Target, a bacterial Imm33 domain-containing immunity protein: MGSNNYKLKSQDIKELVPSMGYCYASDTITVDGMKVGYMYREIRDDNDDSGWRFLSGTETEEYVEDDTNSMFFEVNVIANYDPAIIPYLKMRVGTELERVEGTDTFQAVEPE
Starting binder, an antibody Fv with heavy and light chains: VH: QVQLQESGPGLVAPSQSLSITCTVSGFSLTRSYLNWVRQPPGKGLEWLGMIYPGGTTEYNSALKSRLSISKDNSKSQVFLKMNSLHTDDTARYYCARLMSSSGNYWGQGTTLTVSS VL: DIVLTQSPASLSASVGETVTITCRASGNLDIFLAWYQQKQGKSPQLLVYYLSKLADGVPSRFSGSGSGTQYSLKINSLQPEDFGSYYCQHSDNKLITFGGGTKLEIK

Here is the predicted structure of the unmutated complex.
């Protein structure tokens, strides 16, 4: 169903990154509390869009295609859920990263 | 730049149906959430519902049985329909993009009067 | 569903005064608490988001605060352009709720 309690509340959010617009994040991160496992930056939808999209990497194709399983957030909110993303947030449109399993580092996704 | 503009019938008789169109520009409906909000004269804001980027809708539970929101992405239009109107539905009706704190945009609203 | 109760429903104040408007939630809020200002005859405008962050162009005499179920908007040193109505707003991934509003009038 779509409506869930987010793990962090407004009063829990600290300013970890400057304002850079909104992003989309999977409910697996914000509701289920999983770490970001996959992040990519696409061409922005509008001037307020950072271009960033965040997934835990556990989502099925069906899950991702259901737009009720994700929501927009300011990028700083997702940085509060998983600070490991912060060093990568200035990378260019077209960036596609996956978390190195068991670490707080990300690596580029290579074309196969 | 982002713009939203509502258009509607202005005056409708009780028991009839309302149809209001929101025309948007400066962003894509395929990636945006759009909201309908109304305000009776001299009263507060009341959220009616929203449409997700993929077309899923959510409604104010008190009004859900009478509401239908849809869109046409190719025409950049979002539609509000409300059935079984009564005089309490007299209000200014807004469409709004409430996605981003920095990207919060409202139309100017259109007035609906429900009167015999 | 979250219910937002604003108080007072109306308030009279003079230019230069400091006022506080409150918003009480029926439960702990998710990450989106916002305040809107609506001047007579105009569309609502975002004033504060994420509890306390000012929207672009909003003067620093406005501040938002709160925790748990209690939230406030404070306006220091009222100016003539500050008179109008104020609404708190909460959203989650399905629903948006507005408070009942506070009308701020010149004394």
């Amino acid at each position: 169903m779509g409506s869930n309690n987010y793990k962090l509340k407004s009063q829990d959010i600290k300013e970890l990154v400057p304002s850079m617009g909104y992003c989309y994040a999977s409910d697996t991160i914000t509701v289920d509390g999983m770490k970001v496992g996959y992040m990519y930056r696409e061409i922005r939808d509008d001037n307020d869009d950072s271009g960033w999209r965040f997934l835990s990497g556990t989502e099925t194709e069906e899950y991702v295609e259901d737009d009720t399983n994700s929501m927009f957030f300011e990028v700083n909110v997702i940085a509060n859920y998983d600070p490991a993303i912060i060093p990568y947030l200035k990378m260019r449109v077209g960036t596609e990263l996956e978390r190195v399993e068991g670490t707080d580092t990300f690596q580029a996704v290579e074309p196969e | 730049q982002v713009q939203l503009q509502e258009s509607g019938p202005g005056l409708v008789a009780p028991s009839q149906s309302l149809s209001i169109t929101c025309t948007v520009s400066g962003f894509s409906l395929t990636r945006s959430y759009l909201n309908w909000v109304r305000q009776p004269p001299g009263k507060g804001l009341e959220w009616l519902g929203m449409i997700y980027p993929g077309g899923t809708t959510e409604y104010n539970s008190a009004l859900k049985s009478r509401l239908s929101i849809s869109k046409d992405n190719s025409k950049s239009q979002v539609f509000l329909k409300m059935n079984s109107l009564h005089t309490d539905d007299t209000a200014r009706y807004y469409c709004a993009r409430l996605m981003s704190s920095s990207g919060n945009y409202w139309g100017q609203g259109t007035t609906l009067t429900v009167s015999s | 569903d979250i219910v937002l109760t604003q108080s007072p429903a109306s308030l009279s104040a003079s230019v230069g005064e400091t006022v506080t408007i409150t918003c009480r939630a029926s439960g702990n809020l998710d990450i989106f608490l916002a305040w809107y200002q609506q001047k007579q005859g105009k569309s609502p405008q975002l004033l504060v988001y994420y509890l306390s962050k000012l929207a672009d162009g909003v003067p620093s005499r406005f501040s938002g605060s709160g925790s748990g179920t209690q939230y406030s908007l404070k306006i220091n040193s009222l100016q003539p352009e500050d008179f109008g109505s104020y609404y708190c707003q909460h959203s989650d991934n399905k629903l948006i709720t507005f408070g009942g509003g506070t009308k701020l009038e010149i004394k």

Residue numbers simply count along each chain as shown. Nothing here has been tested at the bench: the structures and the effects on binding are all model predictions.

The site first. The target offers a strongly acidic patch (Glu42, Asp45, Asp46, Asp48, Asp49, Asp67), a strand with Met71, Phe72, Phe73 and Glu74, the neighboring tyrosines Tyr22 and Tyr24, and an N-terminal stretch running past Ser10. In the starting model, the heavy chain covers the acids and the tyrosines: heavy Arg31 and Arg97 form salt bridges there, while heavy Tyr33 and Met99 sit against the strands. The light chain takes the N-terminal stretch and Glu74. This design is the first reference, and each mutant below is compared with the reference of the moment.

The way I see it, heavy T56Y/light L29Q/light K94T is a large predicted loss for binding. In the reference, heavy Thr56 (CDR-H2) rests on target Thr68, light Leu29 only grazes Lys9, and light Lys94 has no lasting contact. With the mutations in, the model can't settle on a way to dock. Tyrosine is much bulkier than threonine, so crowding near Thr68 is a possible reason, but the three changes aren't separated. The reference stays.

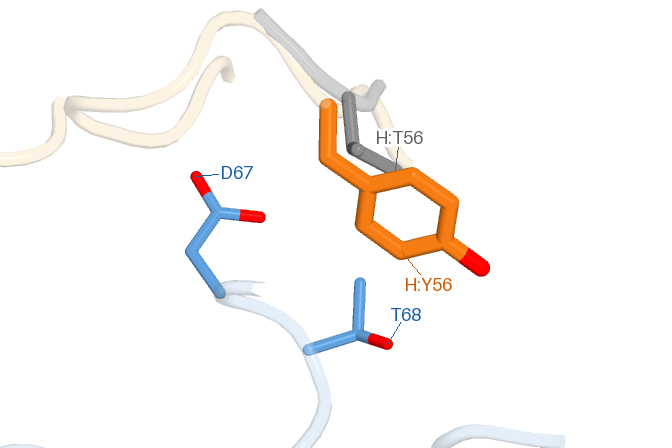
Heavy T56Y, with the old side chain in gray, the new one in orange and target Asp67 and Thr68 in blue, laid onto the earlier design's pose. In every panel, a dashed line is a polar contact in that particular model; the description keeps to bonds found in a majority of the models.

Next, heavy F27Y/heavy Y33L/heavy Y52F against the reference: it underperforms by a wide margin, as predicted. Heavy Phe27 and Tyr33 (CDR-H1) lie on Asp46 and on Met71 and Phe72; heavy Tyr52 (CDR-H2) covers Asp67 and Thr68. The mutant has no dependable predicted pose. Y33L removes an aromatic ring from the strand contact, which may hurt, though the other two mutations could share the blame. No change of reference.

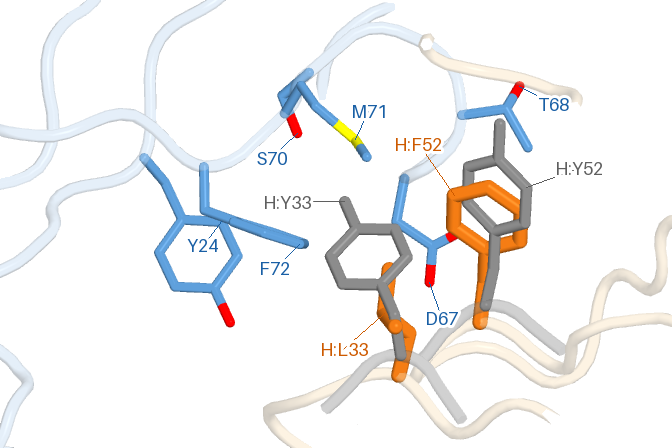
Heavy Y33L and Y52F beside target Tyr24, Asp67, Thr68, Ser70, Met71 and Phe72.

Tried heavy R31P/heavy R97Y/light I31R; binding to the target drops a lot, per the model. Heavy Arg31 bridges Glu42 and Asp45 and its backbone hydrogen-bonds to Tyr24, heavy Arg97 (CDR-H3) bridges Asp46 and Asp48, and light Ile31 (CDR-L1) touches Tyr6 and Lys9. None of this survives as a trustworthy interface. Two positive charges leave an acidic patch while a new one arrives near Lys9, a likely mismatch on charge alone. The reference is kept.

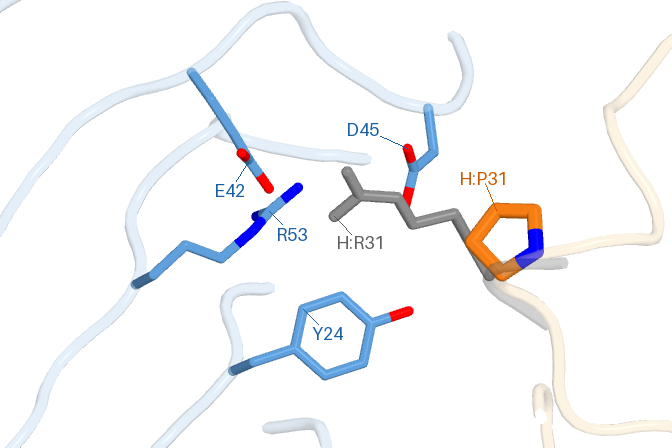
Heavy R31P laid onto the earlier design's pose, with target Tyr24, Glu42, Asp45 and Arg53.

All told, the heavy R31H/heavy R97K/heavy G103D mutant is predicted to bind the target far more weakly. Lysine at 97 keeps the positive charge facing Asp46 and Asp48, but histidine at 31 is mostly neutral, and G103D puts an acid where glycine had only a light touch on Asp48. Again the predicted docking falls apart. Less positive charge plus an added negative one probably suits this patch poorly, though no single mutation is isolated. We stay with the same reference.

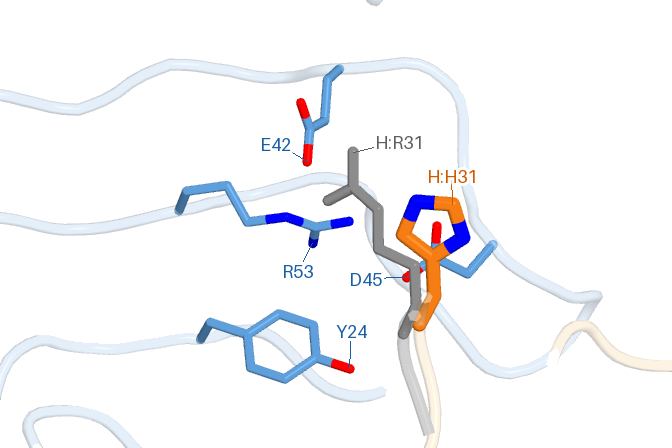
Heavy R31H laid onto the earlier design's pose, with target Tyr24, Glu42, Asp45 and Arg53.

Heavy Y33F/heavy M99G/light F32L weakens predicted binding, clearly but less drastically. This one still docks, in a shifted pose. Heavy Phe33 keeps the contacts with Met71 and Phe72. Heavy Gly99 loses everything Met99 had on Tyr22, Tyr24 and Phe72, and light Leu32 moves from Phe73 to Ser10. The heavy Arg97 bridge to Asp48 also goes. The missing side chain at 99 plausibly leaves a gap, but the mutations came together. The reference holds.

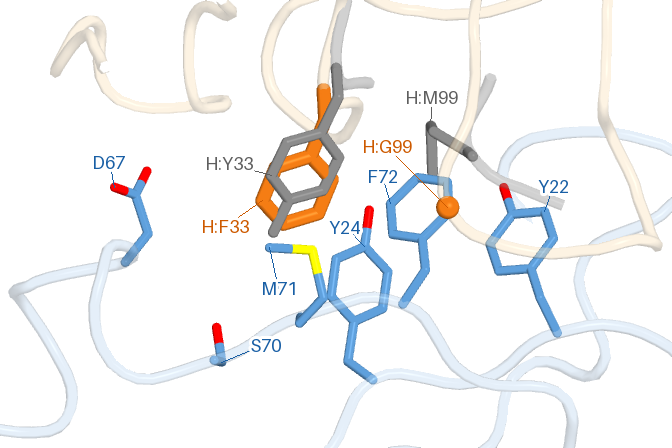
Heavy Y33F and M99G, with target Tyr22, Tyr24, Asp67, Ser70, Met71 and Phe72.

Heavy Y33Q/heavy G54L/light D30A, when placed in the reference, shifts predicted binding strongly in the wrong direction. Heavy Gly54 (CDR-H2) gives a backbone hydrogen bond to Asp67; light Asp30 bridges Lys9 and hydrogen-bonds with Ser10. The model finds no reliable pose for the mutant. Alanine can't pair with Lys9 as aspartate does, which may contribute, as may the changes at 33 and 54. The reference is unchanged.

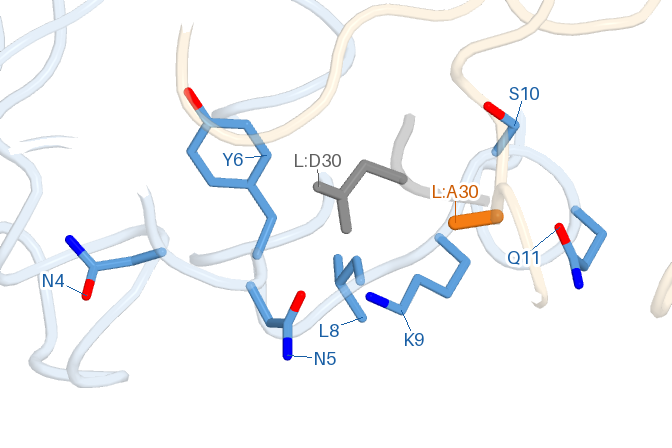
Light D30A laid onto the earlier design's pose, with target Asn4, Asn5, Tyr6, Leu8, Lys9, Ser10 and Gln11.

The way I see it, heavy S100D/heavy S101E/light N93T is another large predicted loss. Both heavy serines (CDR-H3) hydrogen-bond to Glu74, and Ser100 also lies on Tyr22; light Asn93 makes only light contacts around Asn4 and Met71. The predicted complex no longer holds together convincingly. Two new acids beside Glu74 likely repel it, though light N93T isn't ruled out. Same reference as before.

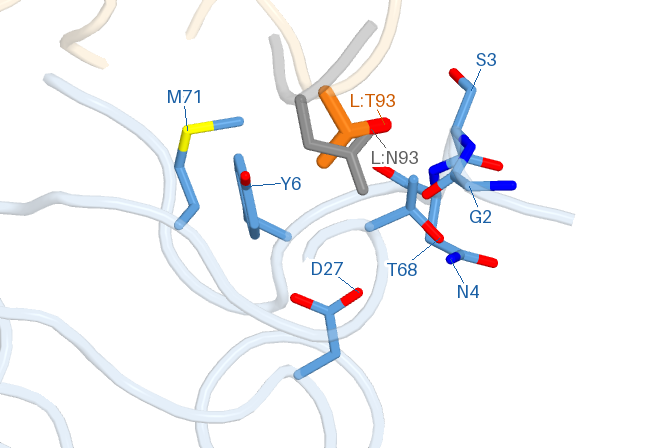
Light N93T laid onto the earlier design's pose, with target Gly2, Ser3, Asn4, Tyr6, Asp27, Thr68 and Met71.

Now heavy F27N/heavy Y33L/light L51Q against the reference: it is predicted to underperform badly. Heavy Phe27 and Tyr33 have the contacts described above, and light Leu51 (CDR-L2) sits on Gln11. No credible docking comes out. All three mutations cut hydrophobic or aromatic surface, a possible common thread, but the model doesn't say which matters most. The reference isn't replaced.

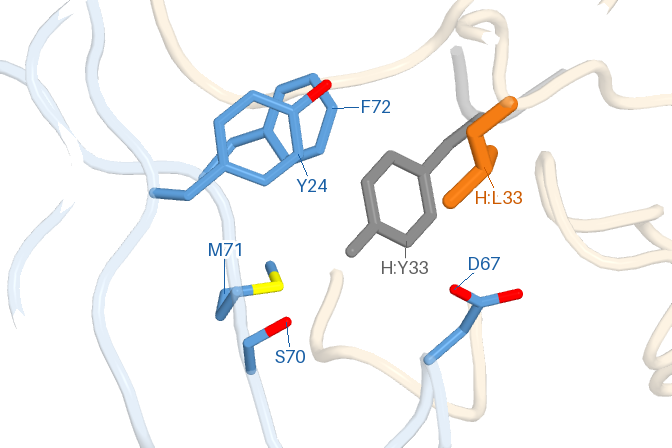
Heavy Y33L, with target Tyr24, Asp67, Ser70, Met71 and Phe72.

Tried heavy Y33L/heavy M99I/light K94H; binding drops heavily, per the model. Heavy Met99 starts on Tyr22, Tyr24 and Phe72, and light Lys94 still has no steady partner. The pose is lost. Isoleucine stays hydrophobic, so the lost ring at 33 is the more natural suspect, but that is only an inference. The starting design remains the reference.

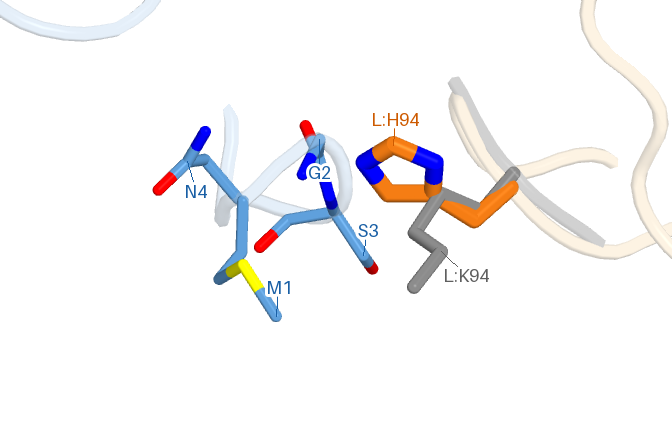
Light K94H laid onto the earlier design's pose, with target Met1, Gly2, Ser3 and Asn4.

All told, the heavy Y52L/light F32L/light D92E mutant is predicted to bind the target more strongly. Heavy Leu52 keeps Tyr52's contacts with Asp67 and Thr68, so a smaller hydrophobic residue seems to fit there. Light Leu32 loses its steady contacts, and light Glu92 (CDR-L3) just brushes Asn4. Elsewhere, heavy Thr56 gains a backbone hydrogen bond to Asp67, while heavy Arg97 trades its Asp48 bridge for a hydrogen bond to Tyr22. The contacts don't show which mutation helps. All three carry forward in the new reference.

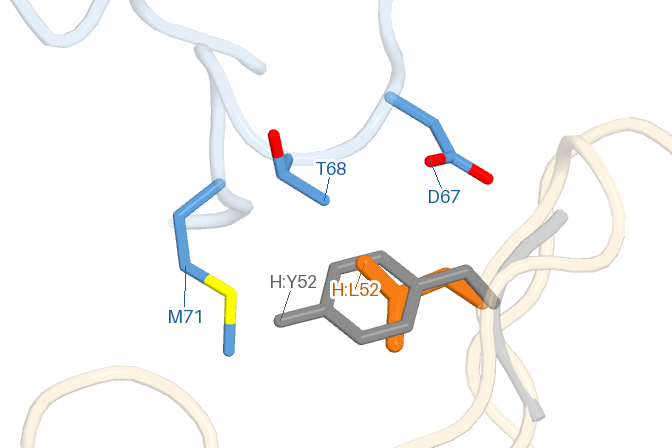
Heavy Y52L, with target Asp67, Thr68 and Met71.

Heavy G54K/light L51V/light K94H improves predicted binding again. Heavy Lys54 keeps the backbone hydrogen bond to Asp67, lies against that residue, and its side chain reaches the backbone of Val64. Light Val51 settles on Ser10. Light His94 holds on to Thr68 but gives up the Ser70 and Met71 contacts that Lys94 has in this reference. A positive charge beside Asp67 is a sensible reason for a gain, though not a proven one. These three mutations join the reference.

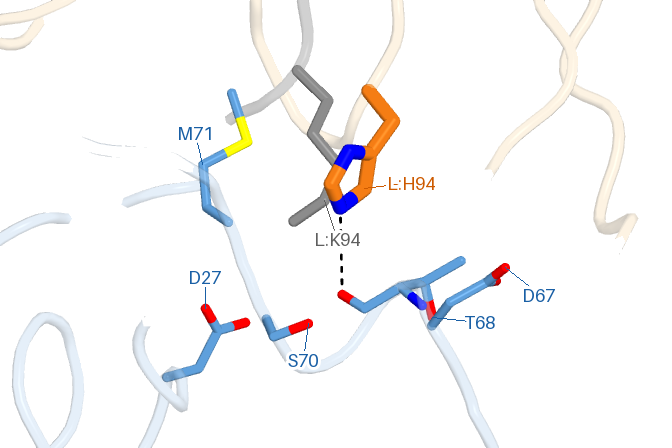
Light K94H, with target Asp27, Asp67, Thr68, Ser70 and Met71.

Heavy F27K/light I31L/light V51T, placed in the new reference, shifts predicted binding sharply for the worse. Heavy Phe27 is on Asp46, light Ile31 on Ser10 and Ile13, and light Val51 on Ser10. The mutant yields no pose worth trusting. Lysine near Asp46 looks fine on charge, and leucine is close to isoleucine, so the contacts don't explain the size of this drop. The reference stands.

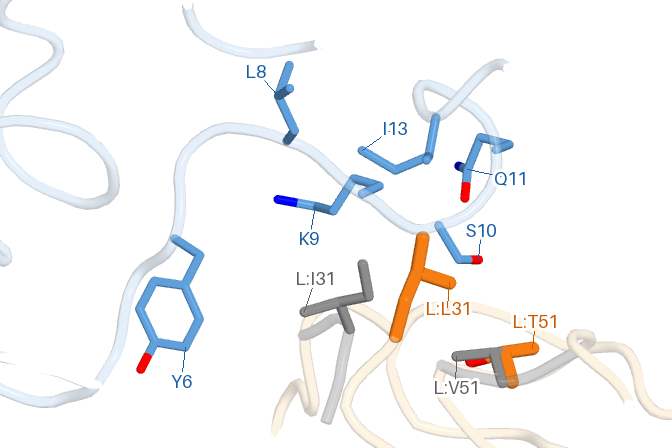
Light I31L and V51T laid onto the earlier design's pose, with target Tyr6, Leu8, Lys9, Ser10, Gln11 and Ile13.

The way I see it, heavy P53N/heavy M99I/light S91V is a predicted gain for binding. Heavy Pro53 only skims Asp67, whereas Asn53 hydrogen-bonds to Tyr24. Heavy Ile99 keeps Tyr22 and Phe72 but drops Tyr24, and light Val91 retains the backbone hydrogen bond to Asn4. Heavy Tyr33 now hydrogen-bonds to the backbone of Ser70. Swapping proline for a polar side chain near Tyr24 may help, but the credit is shared. All three are carried forward.

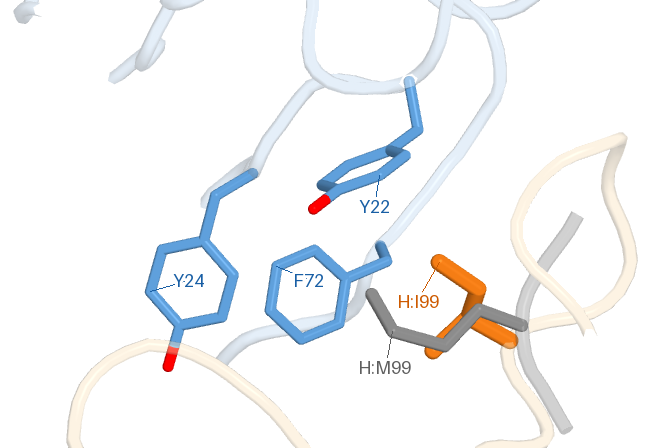
Heavy M99I, with target Tyr22, Tyr24 and Phe72.

Heavy G55P/heavy S101R/light S52R against this reference: a large predicted shortfall. Heavy Gly55 offers a backbone hydrogen bond to Asp67, heavy Ser101 rests on Glu74, and light Ser52 has no steady contact. The model can't place the mutant with any assurance. Arginine near Glu74 is favorable on charge, so the contacts alone don't account for the result. The reference remains.

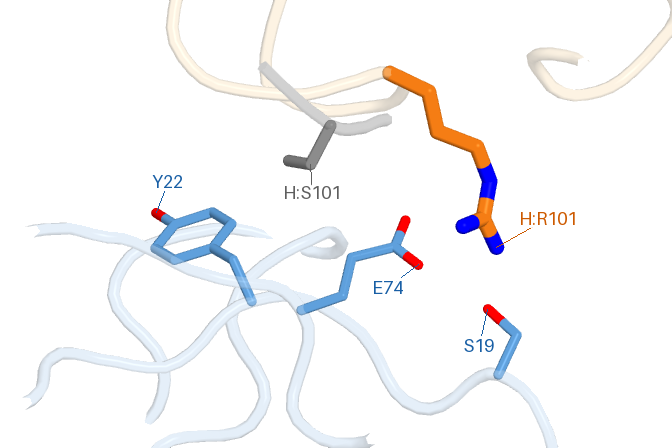
Heavy S101R laid onto the earlier design's pose, with target Ser19, Tyr22 and Glu74.

Tried heavy Y33M/heavy T56K/heavy S102Y; binding drops, per the model, though the complex still docks. Heavy Met33 stays on Phe72 but loses the hydrogen bond to Ser70. Heavy Lys56 swaps its Asp67 hydrogen bond for a salt bridge with Asp66, and heavy Tyr102 adds contacts with Ser19, Gly21, Asp48 and Glu74. Losing a polar group at 33 may outweigh those additions, but that's a guess. The reference is not updated.

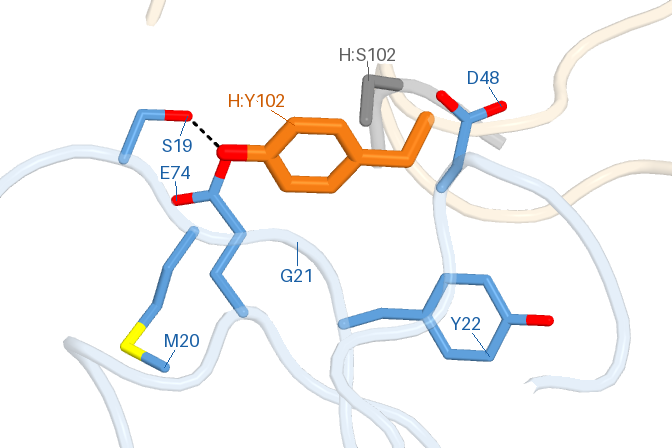
Heavy S102Y, with target Ser19, Met20, Gly21, Tyr22, Asp48 and Glu74.

So the best design overall is the reference set by heavy P53N/heavy M99I/light S91V, on top of the two earlier sets of gains. It is predicted to bind far better than the starting design.

Final binder, heavy and light chains: VH: QVQLQESGPGLVAPSQSLSITCTVSGFSLTRSYLNWVRQPPGKGLEWLGMILNKGTTEYNSALKSRLSISKDNSKSQVFLKMNSLHTDDTARYYCARLISSSGNYWGQGTTLTVSS VL: DIVLTQSPASLSASVGETVTITCRASGNLDILLAWYQQKQGKSPQLLVYYVSKLADGVPSRFSGSGSGTQYSLKINSLQPEDFGSYYCQHVENHLITFGGGTKLEIK

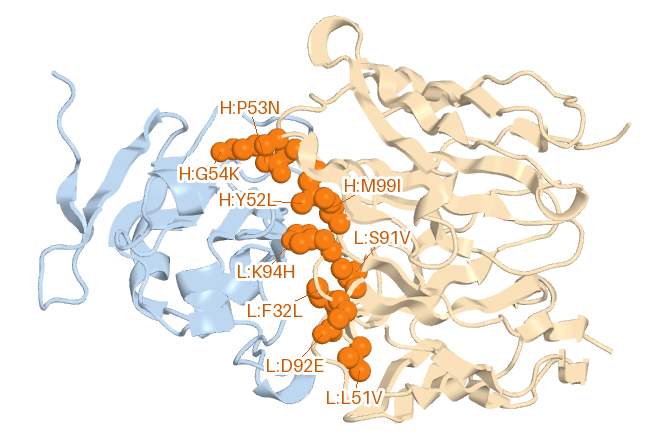
The whole final complex, with the target in pale blue, the binder in pale orange and the side chains that differ from the start as orange spheres.

What does this target want from a binder? The predictions favor positive charge over the acidic patch: keep heavy Arg31 and Arg97, and consider lysine at heavy 54. Charge isn't enough by itself, since mutants with R97K or F27K still fail in company. Keep heavy Tyr33, because no mutant that changes it wins, even when phenylalanine preserves its contacts. At heavy 99, keep a hydrophobic side chain; isoleucine works in the best design but not alongside Y33L, and glycine appears only in a loser. Leucine is accepted at heavy 52, and asparagine at heavy 53 can reach Tyr24.

On the light chain, Asp30 and Ile31 look worth keeping, and valine suits position 51 in the winning background. Leucine at 32 and histidine at 94 each appear in both better and worse mutants, so their value depends on what accompanies them. I'd avoid extra acids near Asp48 or Glu74, and be wary of changing heavy Thr56 or Gly55. Most of these mutations were tested in groups, so treat them as leads, not rules.